Interviewer: The target is an Hpt domain-containing protein from Opitutaceae, with this sequence: MPDSIPIIDSSAVENLRALGDNDGGAFLREILGIYFADMPARLRELRERLAEGDQSGFTRAAHTIKGSSANVGAARVRAMAEEIEVRSRTSPIKELAGEVERLADLFDEARRELSGEMGEGKS

The starting binder is a nanobody, numbered sequentially along its chain: QVQLQESGGGLVQPGGSLRLSCAASGLISRIFSMSWYRQAPGKERELVATTRIKDGTTQYADSVKGRFTISRDNAKNTVSLQMNSLKPEDTAVYYCNLKFLKDGIAKQYWGQGTQVTVSS

The two are predicted to dock like this:
Amino acid sequence: MPDSIPIIDSSAVENLRALGDNDGGAFLREILGIYFADMPARLRELRERLAEGDQSGFTRAAHTIKGSSANVGAARVRAMAEEIEVRSRTSPIKELAGEVERLADLFDEARRELSGEMGEGKS
Amino acid sequence: QVQLQESGGGLVQPGGSLRLSCAASGLISRIFSMSWYRQAPGKERELVATTRIKDGTTQYADSVKGRFTISRDNAKNTVSLQMNSLKPEDTAVYYCNLKFLKDGIAKQYWGQGTQVTVSS
């Protein structure tokens, strides 16, 4: 993972703020809340597809994580999910177990940083 | 394949009233808001009114506060805009807008627009 990738893509966050049309951050908070609530299940699915050897299911799960992470500006999560997705098309997915666990760590990092964007000073 | 159909536009005299309606059909996921925007000739599209589906919170442009009321009927997936005390400057094409979540991605859809003309 390149050190130059920011933890948060601020343009994606500002895009979500703009969609809220001066709602005091309510739309952004709802979208981030859904992302935080959904990601543990998506990571579990990725791990389950890996354990089952289900390559097409694994690739699809990585693709979903990539898209939702891009939407909320979790830039490092997006980049790792993209690497996992791309490599899963050409390599046995068992080789990606380390990257799946790193993806989980990057999500924890992104959650901490994005939670700062939801603070009361932003409402 | 969400589709939005506006209705209720037309020609009305200053001081008159109109009620716009917008029906949402197709595959409906997690809807966040339904809104009305308007665009007069030569001007930027502007937000007129919005309602949040989760809690019913509404917001209005300053130029329409006290004159316009947004409401929704969740059973019919319909949002309405009651427009009272209409003025010539309210003349515009009014667009329905739906914001929703599909597969974790925030998206929006626009209706085709309905013309409102306020003229003597």

Designer: However plausible they seem, the structures and binding effects here are all predictions, not measurements.

Interviewer: Would changing the binder's lysine 99 to glycine give a variant preferred over the starting design?

Designer: No, the starting design is predicted to bind better. Its Lys99, in CDR3, rests against target Leu19 and forms a salt bridge with target Asp21. Glycine has no side chain for either job, and the variant cannot be placed reliably on the target.

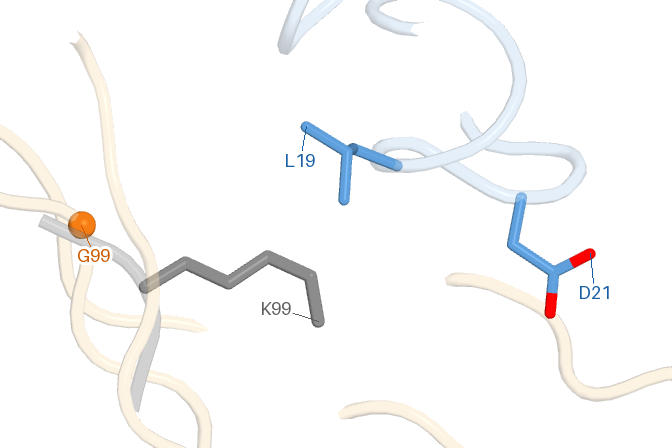
Lysine 99 to glycine near target Leu19 and Asp21, with the old side chain in gray, the new residue in orange and target residues in blue. Only one of the repeated predictions is pictured each time, with dashes for its possible hydrogen bonds; the text counts only contacts that most of the models share.

Interviewer: Is it true that lysine 99 to threonine would leave binding unaffected?

Designer: No, predicted binding drops. There is no trustworthy pose to inspect, but threonine is short and uncharged, so it probably cannot replace lysine's long hydrocarbon stem and positive tip.

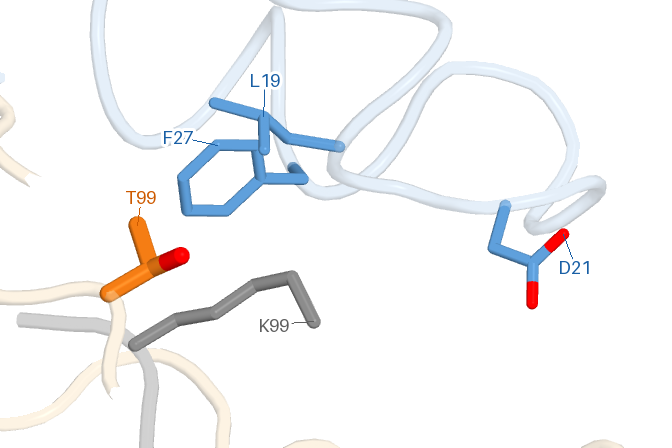
Lysine 99 to threonine, with target Leu19, Asp21 and Phe27.

Interviewer: I'm curious whether phenylalanine 32 to alanine, with arginine 52 to asparagine, holds the target more firmly.

Designer: No, less firmly, by prediction. Phe32 in CDR1 lies against target Phe27 and Glu30, while Arg52 in CDR2 pairs with that glutamate's charge. The variant's placement is uncertain, and either the lost ring or the lost charge could be responsible.

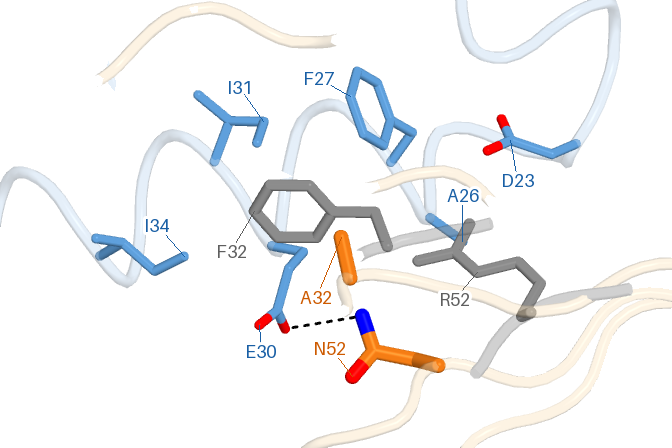
Phenylalanine 32 to alanine and arginine 52 to asparagine, around target Phe27, Glu30, Ile31 and Ile34.

Interviewer: Would alanine 106 to asparagine be preferred for engaging the target?

Designer: No, the starting design is expected to bind better and remains the incumbent. Ala106 in CDR3 touches target Phe27 and Ile31, and its backbone hydrogen-bonds to target Asn71. No dependable pose emerges with asparagine, whose polar amide may be unwelcome on that greasy patch.

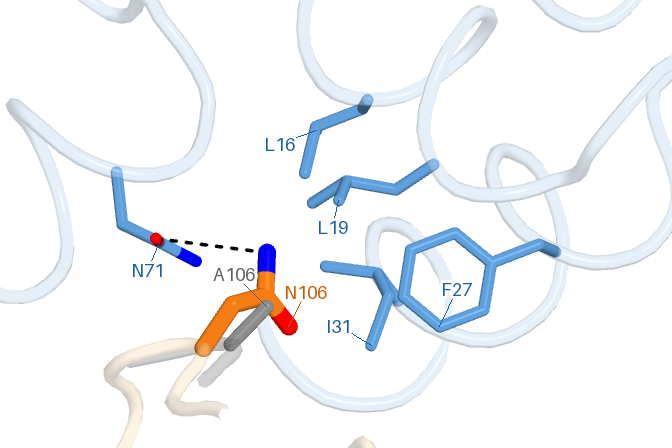
Alanine 106 to asparagine, beside target Phe27, Ile31 and Asn71.

Interviewer: Would leucine 101 to methionine, together with alanine 106 to valine, leave binding unaffected?

Designer: No, predicted binding rises greatly, and this becomes the incumbent. Met101 in CDR3 covers target Ile31 and Ile34, as leucine does. Val106 keeps alanine's contacts and also reaches target Leu16. Elsewhere, binder Gln59 trades its contact with target Asp23 for a hydrogen bond to the backbone of target Asp21, and binder Gly104 loses its backbone bond to target Asn71. Fuller hydrophobic packing by valine is a reasonable explanation, but this step does not separate the two substitutions.

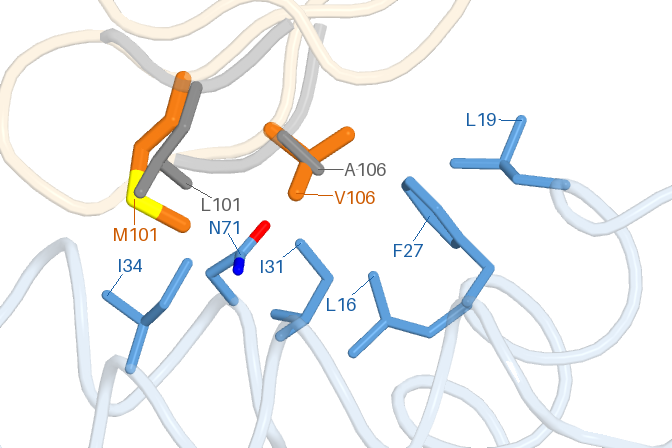
Alanine 106 to valine and leucine 101 to methionine, with target Leu16, Phe27, Ile31 and Ile34.

Interviewer: Does glutamine 59 to lysine, plus isoleucine 105 to valine, hold the target more firmly than the new incumbent does?

Designer: Yes, more firmly in the predictions, and both carry forward. Lys59 in CDR2 keeps the hydrogen bond to the backbone of target Asp21 and adds one to that of Asn22. A flexible, positive side chain suits the exposed carbonyls of a loop. Val105 in CDR3 sits against target Gly67 and Asn71, just as isoleucine does. The visible gain is at 59, though either substitution may contribute.

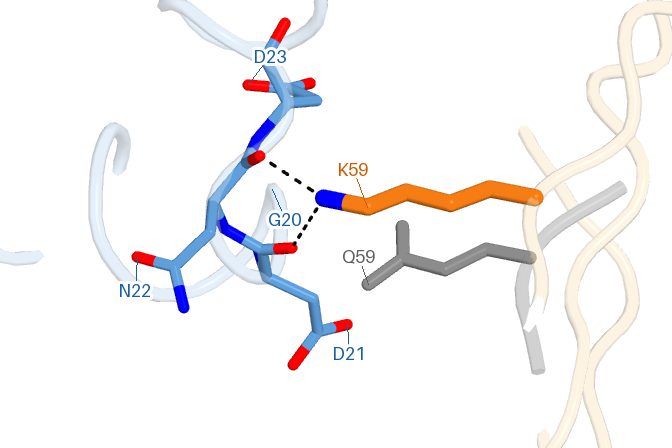
Glutamine 59 to lysine, beside target Gly20, Asp21, Asn22 and Asp23.

Interviewer: Would glycine 104 to proline be preferred over the incumbent?

Designer: No, the incumbent is predicted to bind far better. Gly104 in CDR3 only grazes target Arg42, Ser68 and Asn71. Proline leans on Ser68 and makes a backbone hydrogen bond to Asn71, while binder Asp103 gains a salt bridge to Arg42. However, binder Met101 loses target Ile31, and binder Val106 loses its backbone bond to Asn71. The new contacts seem to come at the expense of how the loop sits.

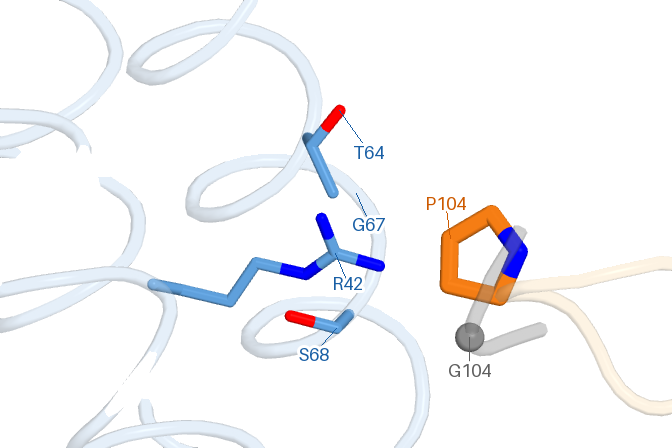
Glycine 104 to proline, with target Arg42, Thr64, Gly67 and Ser68.

Interviewer: Is binding unaffected by lysine 99 to leucine combined with valine 106 to glycine?

Designer: No, computed binding drops sharply. In the incumbent, Lys99 touches target Leu19, and Val106 fits against target Leu16, Phe27 and Ile31. The variant has no convincing pose. Glycine would presumably leave that patch uncovered, but replacing the lysine may also cost something.

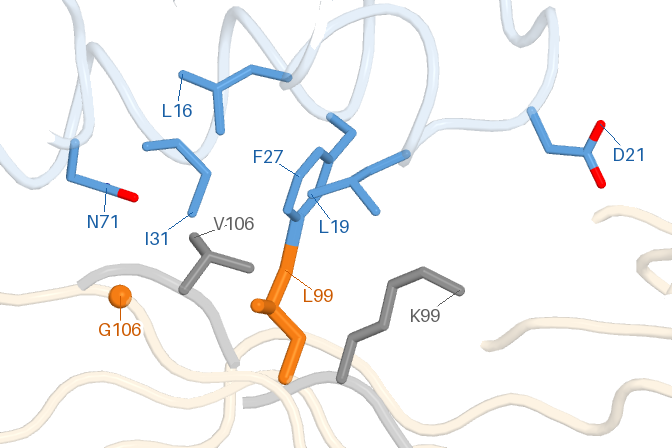
Valine 106 to glycine and lysine 99 to leucine, near target Leu16, Leu19, Phe27 and Ile31.

Interviewer: I wonder whether phenylalanine 32 to aspartate, with valine 106 to alanine, gives a firmer hold.

Designer: No, the predicted hold is far weaker. By now binder Phe32 contacts target Phe27, Glu30, Ile31 and Ile34. Aspartate would bring a negative charge to hydrophobic residues and a glutamate, while alanine would probably give up target Leu16. Both are inferences, since the variant's position is unresolved.

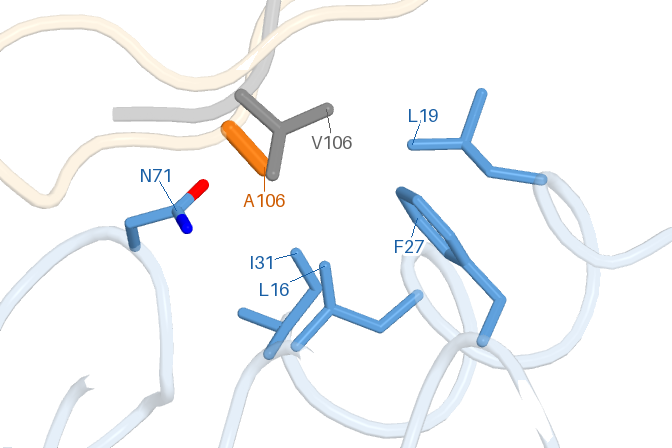
Valine 106 to alanine, with target Leu16, Phe27 and Ile31.

Interviewer: Would phenylalanine 32 to leucine be preferred for engaging the target?

Designer: Yes, it is predicted to bind better and becomes the incumbent. Leu32 keeps target Phe27 and Ile31 while letting go of Glu30 and Ile34, and binder Lys99 gains contact with target Phe27. Leucine touches less of the target, so its advantage may lie in a more comfortable fit that is still hydrophobic.

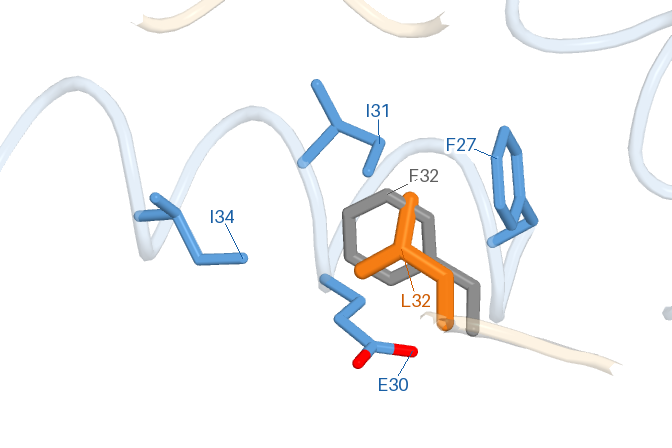
Phenylalanine 32 to leucine, against target Phe27, Glu30, Ile31 and Ile34.

Interviewer: Is it true that glycine 104 to threonine would make no difference to binding?

Designer: No, modelled binding falls steeply. Like proline, threonine adds contact with target Ser68 and a backbone bond to target Asn71. This time the loss is a salt bridge between binder Arg30 and target Asp38. Since the two variants lose different contacts, the shared cause may be that the loop needs glycine's small size or backbone freedom.

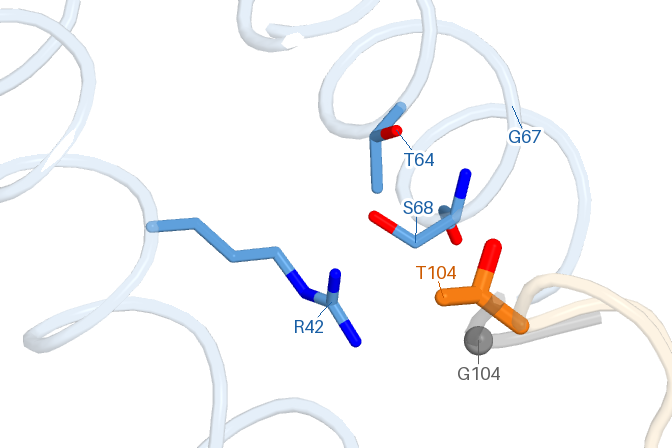
Glycine 104 to threonine, near target Arg42, Thr64, Gly67 and Ser68.

Interviewer: Does leucine 32 to glycine leave the target bound more firmly?

Designer: No, much less firmly, according to the prediction, and no reliable pose is found. Glycine removes the side chain that meets target Phe27 and Ile31. Position 32 apparently benefits from shrinking only while enough hydrophobic bulk remains.

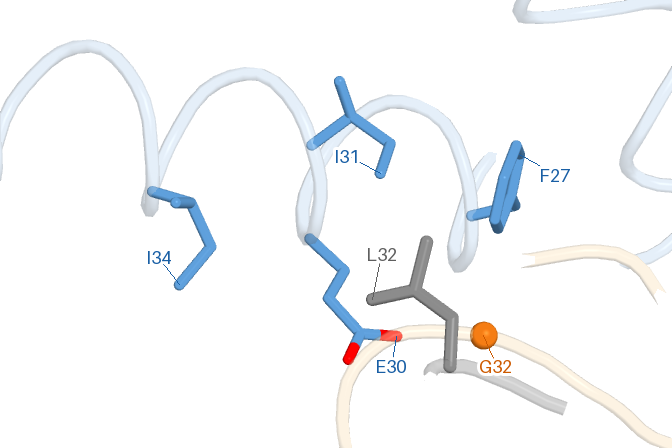
Leucine 32 to glycine, with target Phe27, Glu30, Ile31 and Ile34.

Interviewer: Would glycine 104 to serine, paired with valine 105 to leucine, be preferred over the incumbent?

Designer: No, the incumbent is expected to bind far better. Ser104 hydrogen-bonds to target Arg42, touches Ser68 and bonds through its backbone to Asn71. Leu105 keeps target Asn71 but loses Gly67, and binder Val106 loses its backbone bond to Asn71. This resembles the proline step, although leucine may share the blame.

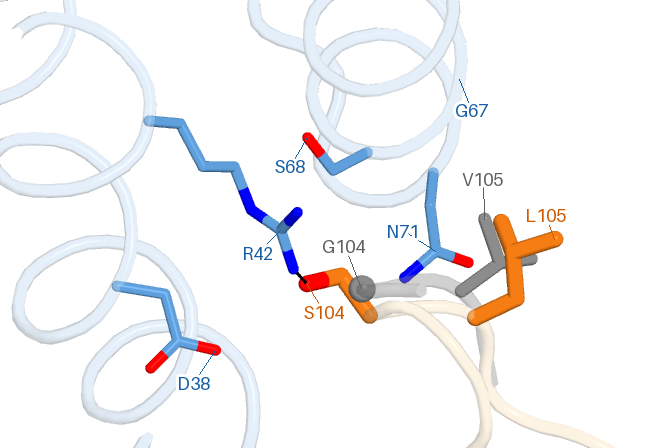
Glycine 104 to serine and valine 105 to leucine, beside target Arg42, Gly67, Ser68 and Asn71.

Interviewer: Would arginine 30 to tryptophan and arginine 52 to lysine leave binding as it is?

Designer: No, predicted binding drops a long way. Arg30 in CDR1 lies on target Ile34 and pairs with target Asp38, while binder Arg52 pairs with target Glu30. Tryptophan cannot form a salt bridge, and lysine keeps the charge but changes its reach and geometry. Without a credible pose, I cannot say which matters more.

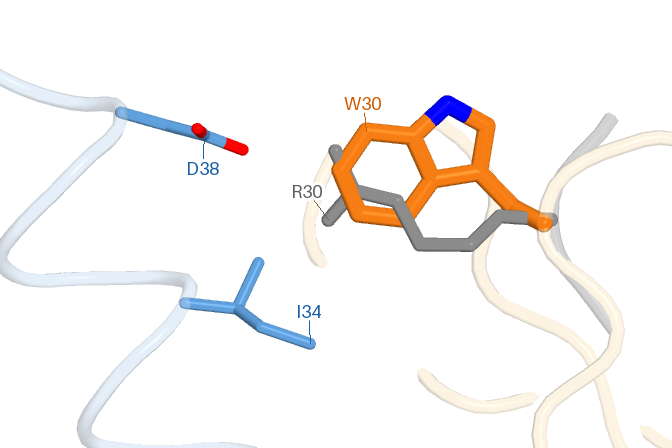
Arginine 30 to tryptophan, laid onto the earlier design's pose, with target Ile34 and Asp38.

Interviewer: I'm curious whether arginine 52 to glutamate, with glycine 104 to histidine, tightens the hold.

Designer: No, the computed hold is much looser, and the arrangement is uncertain. Glutamate would probably repel target Glu30, the arginine's partner. Histidine adds bulk where glycine scarcely meets the target, at a position that has already fared poorly with smaller replacements.

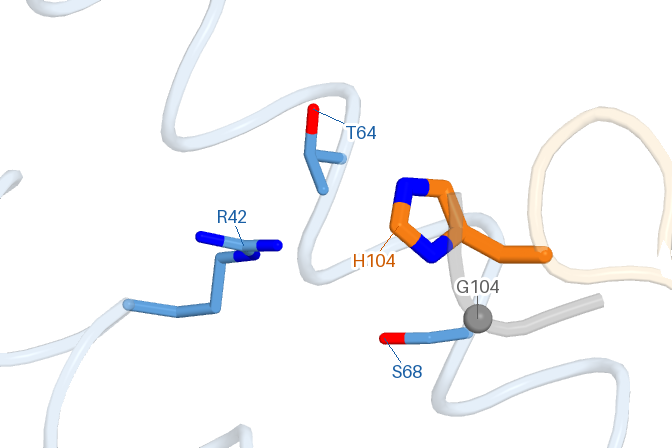
Glycine 104 to histidine, near target Arg42, Thr64 and Ser68.

Interviewer: Would lysine 99 to valine be preferred over the incumbent?

Designer: No, the incumbent is predicted to bind far better. Valine keeps target Phe27 but loses Leu19, and the binder's framework Tyr37 loses both its hydrogen bond and its packing with target Asp21. Lysine's length and charge may help hold that stretch of the target against the binder.

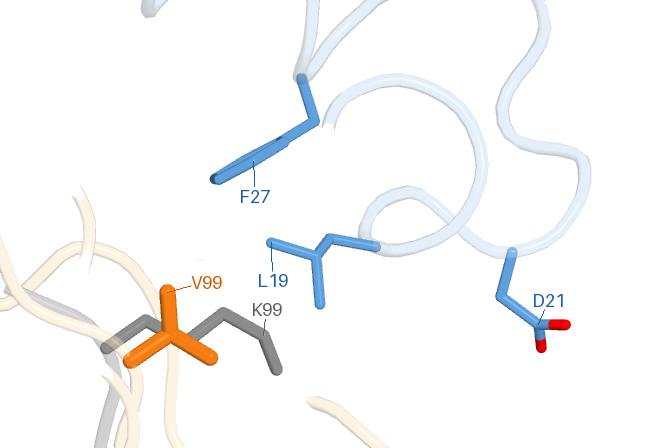
Lysine 99 to valine, with target Leu19, Asp21 and Phe27.

Interviewer: Which design comes out best overall?

Designer: The one carrying phenylalanine 32 to leucine, glutamine 59 to lysine, leucine 101 to methionine, isoleucine 105 to valine and alanine 106 to valine. It is predicted to bind far better than the start, with a confidently modelled interface. Its sequence is: QVQLQESGGGLVQPGGSLRLSCAASGLISRILSMSWYRQAPGKERELVATTRIKDGTTKYADSVKGRFTISRDNAKNTVSLQMNSLKPEDTAVYYCNLKFMKDGVVKQYWGQGTQVTVSS

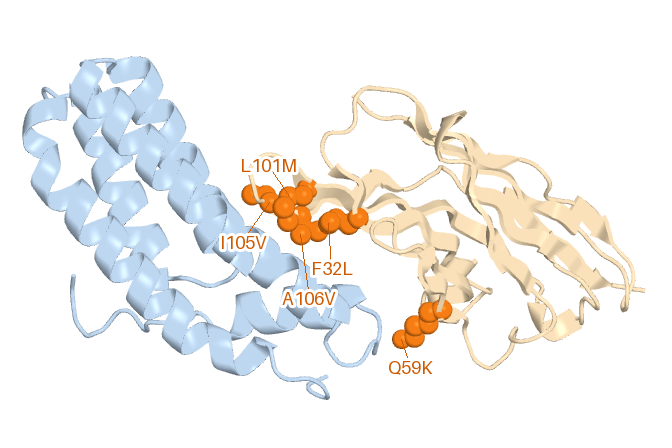
The whole final complex, with the target pale blue, the binder pale orange and side chains that differ from the start as orange spheres.

Interviewer: So what does this target want from a binder?

Designer: The predictions favor medium-sized hydrophobic side chains against the target's helical patch of Leu16, Phe27, Ile31 and Ile34. The binder supplies Leu32, Met101 and Val106, with Val105 alongside and the backbone of Val106 bonded to target Asn71. Of the retained substitutions, only leucine at 32 is tested alone.

Around that patch, they favor positive and hydrogen-bonding groups. Binder Arg30 and Arg52 pair with target Asp38 and Glu30, while binder Tyr37 and Lys59 bond to the target loop around Asp21, which framework Leu47 also touches. At binder position 99, lysine spans target Leu19 and Phe27 and outperforms glycine, threonine and valine.

They disfavor tiny or polar residues at binder positions 32 and 106, and replacing those arginines, though much of that evidence comes from paired substitutions. They also favor keeping glycine at 104, where added local contacts come with losses elsewhere and much weaker predicted binding.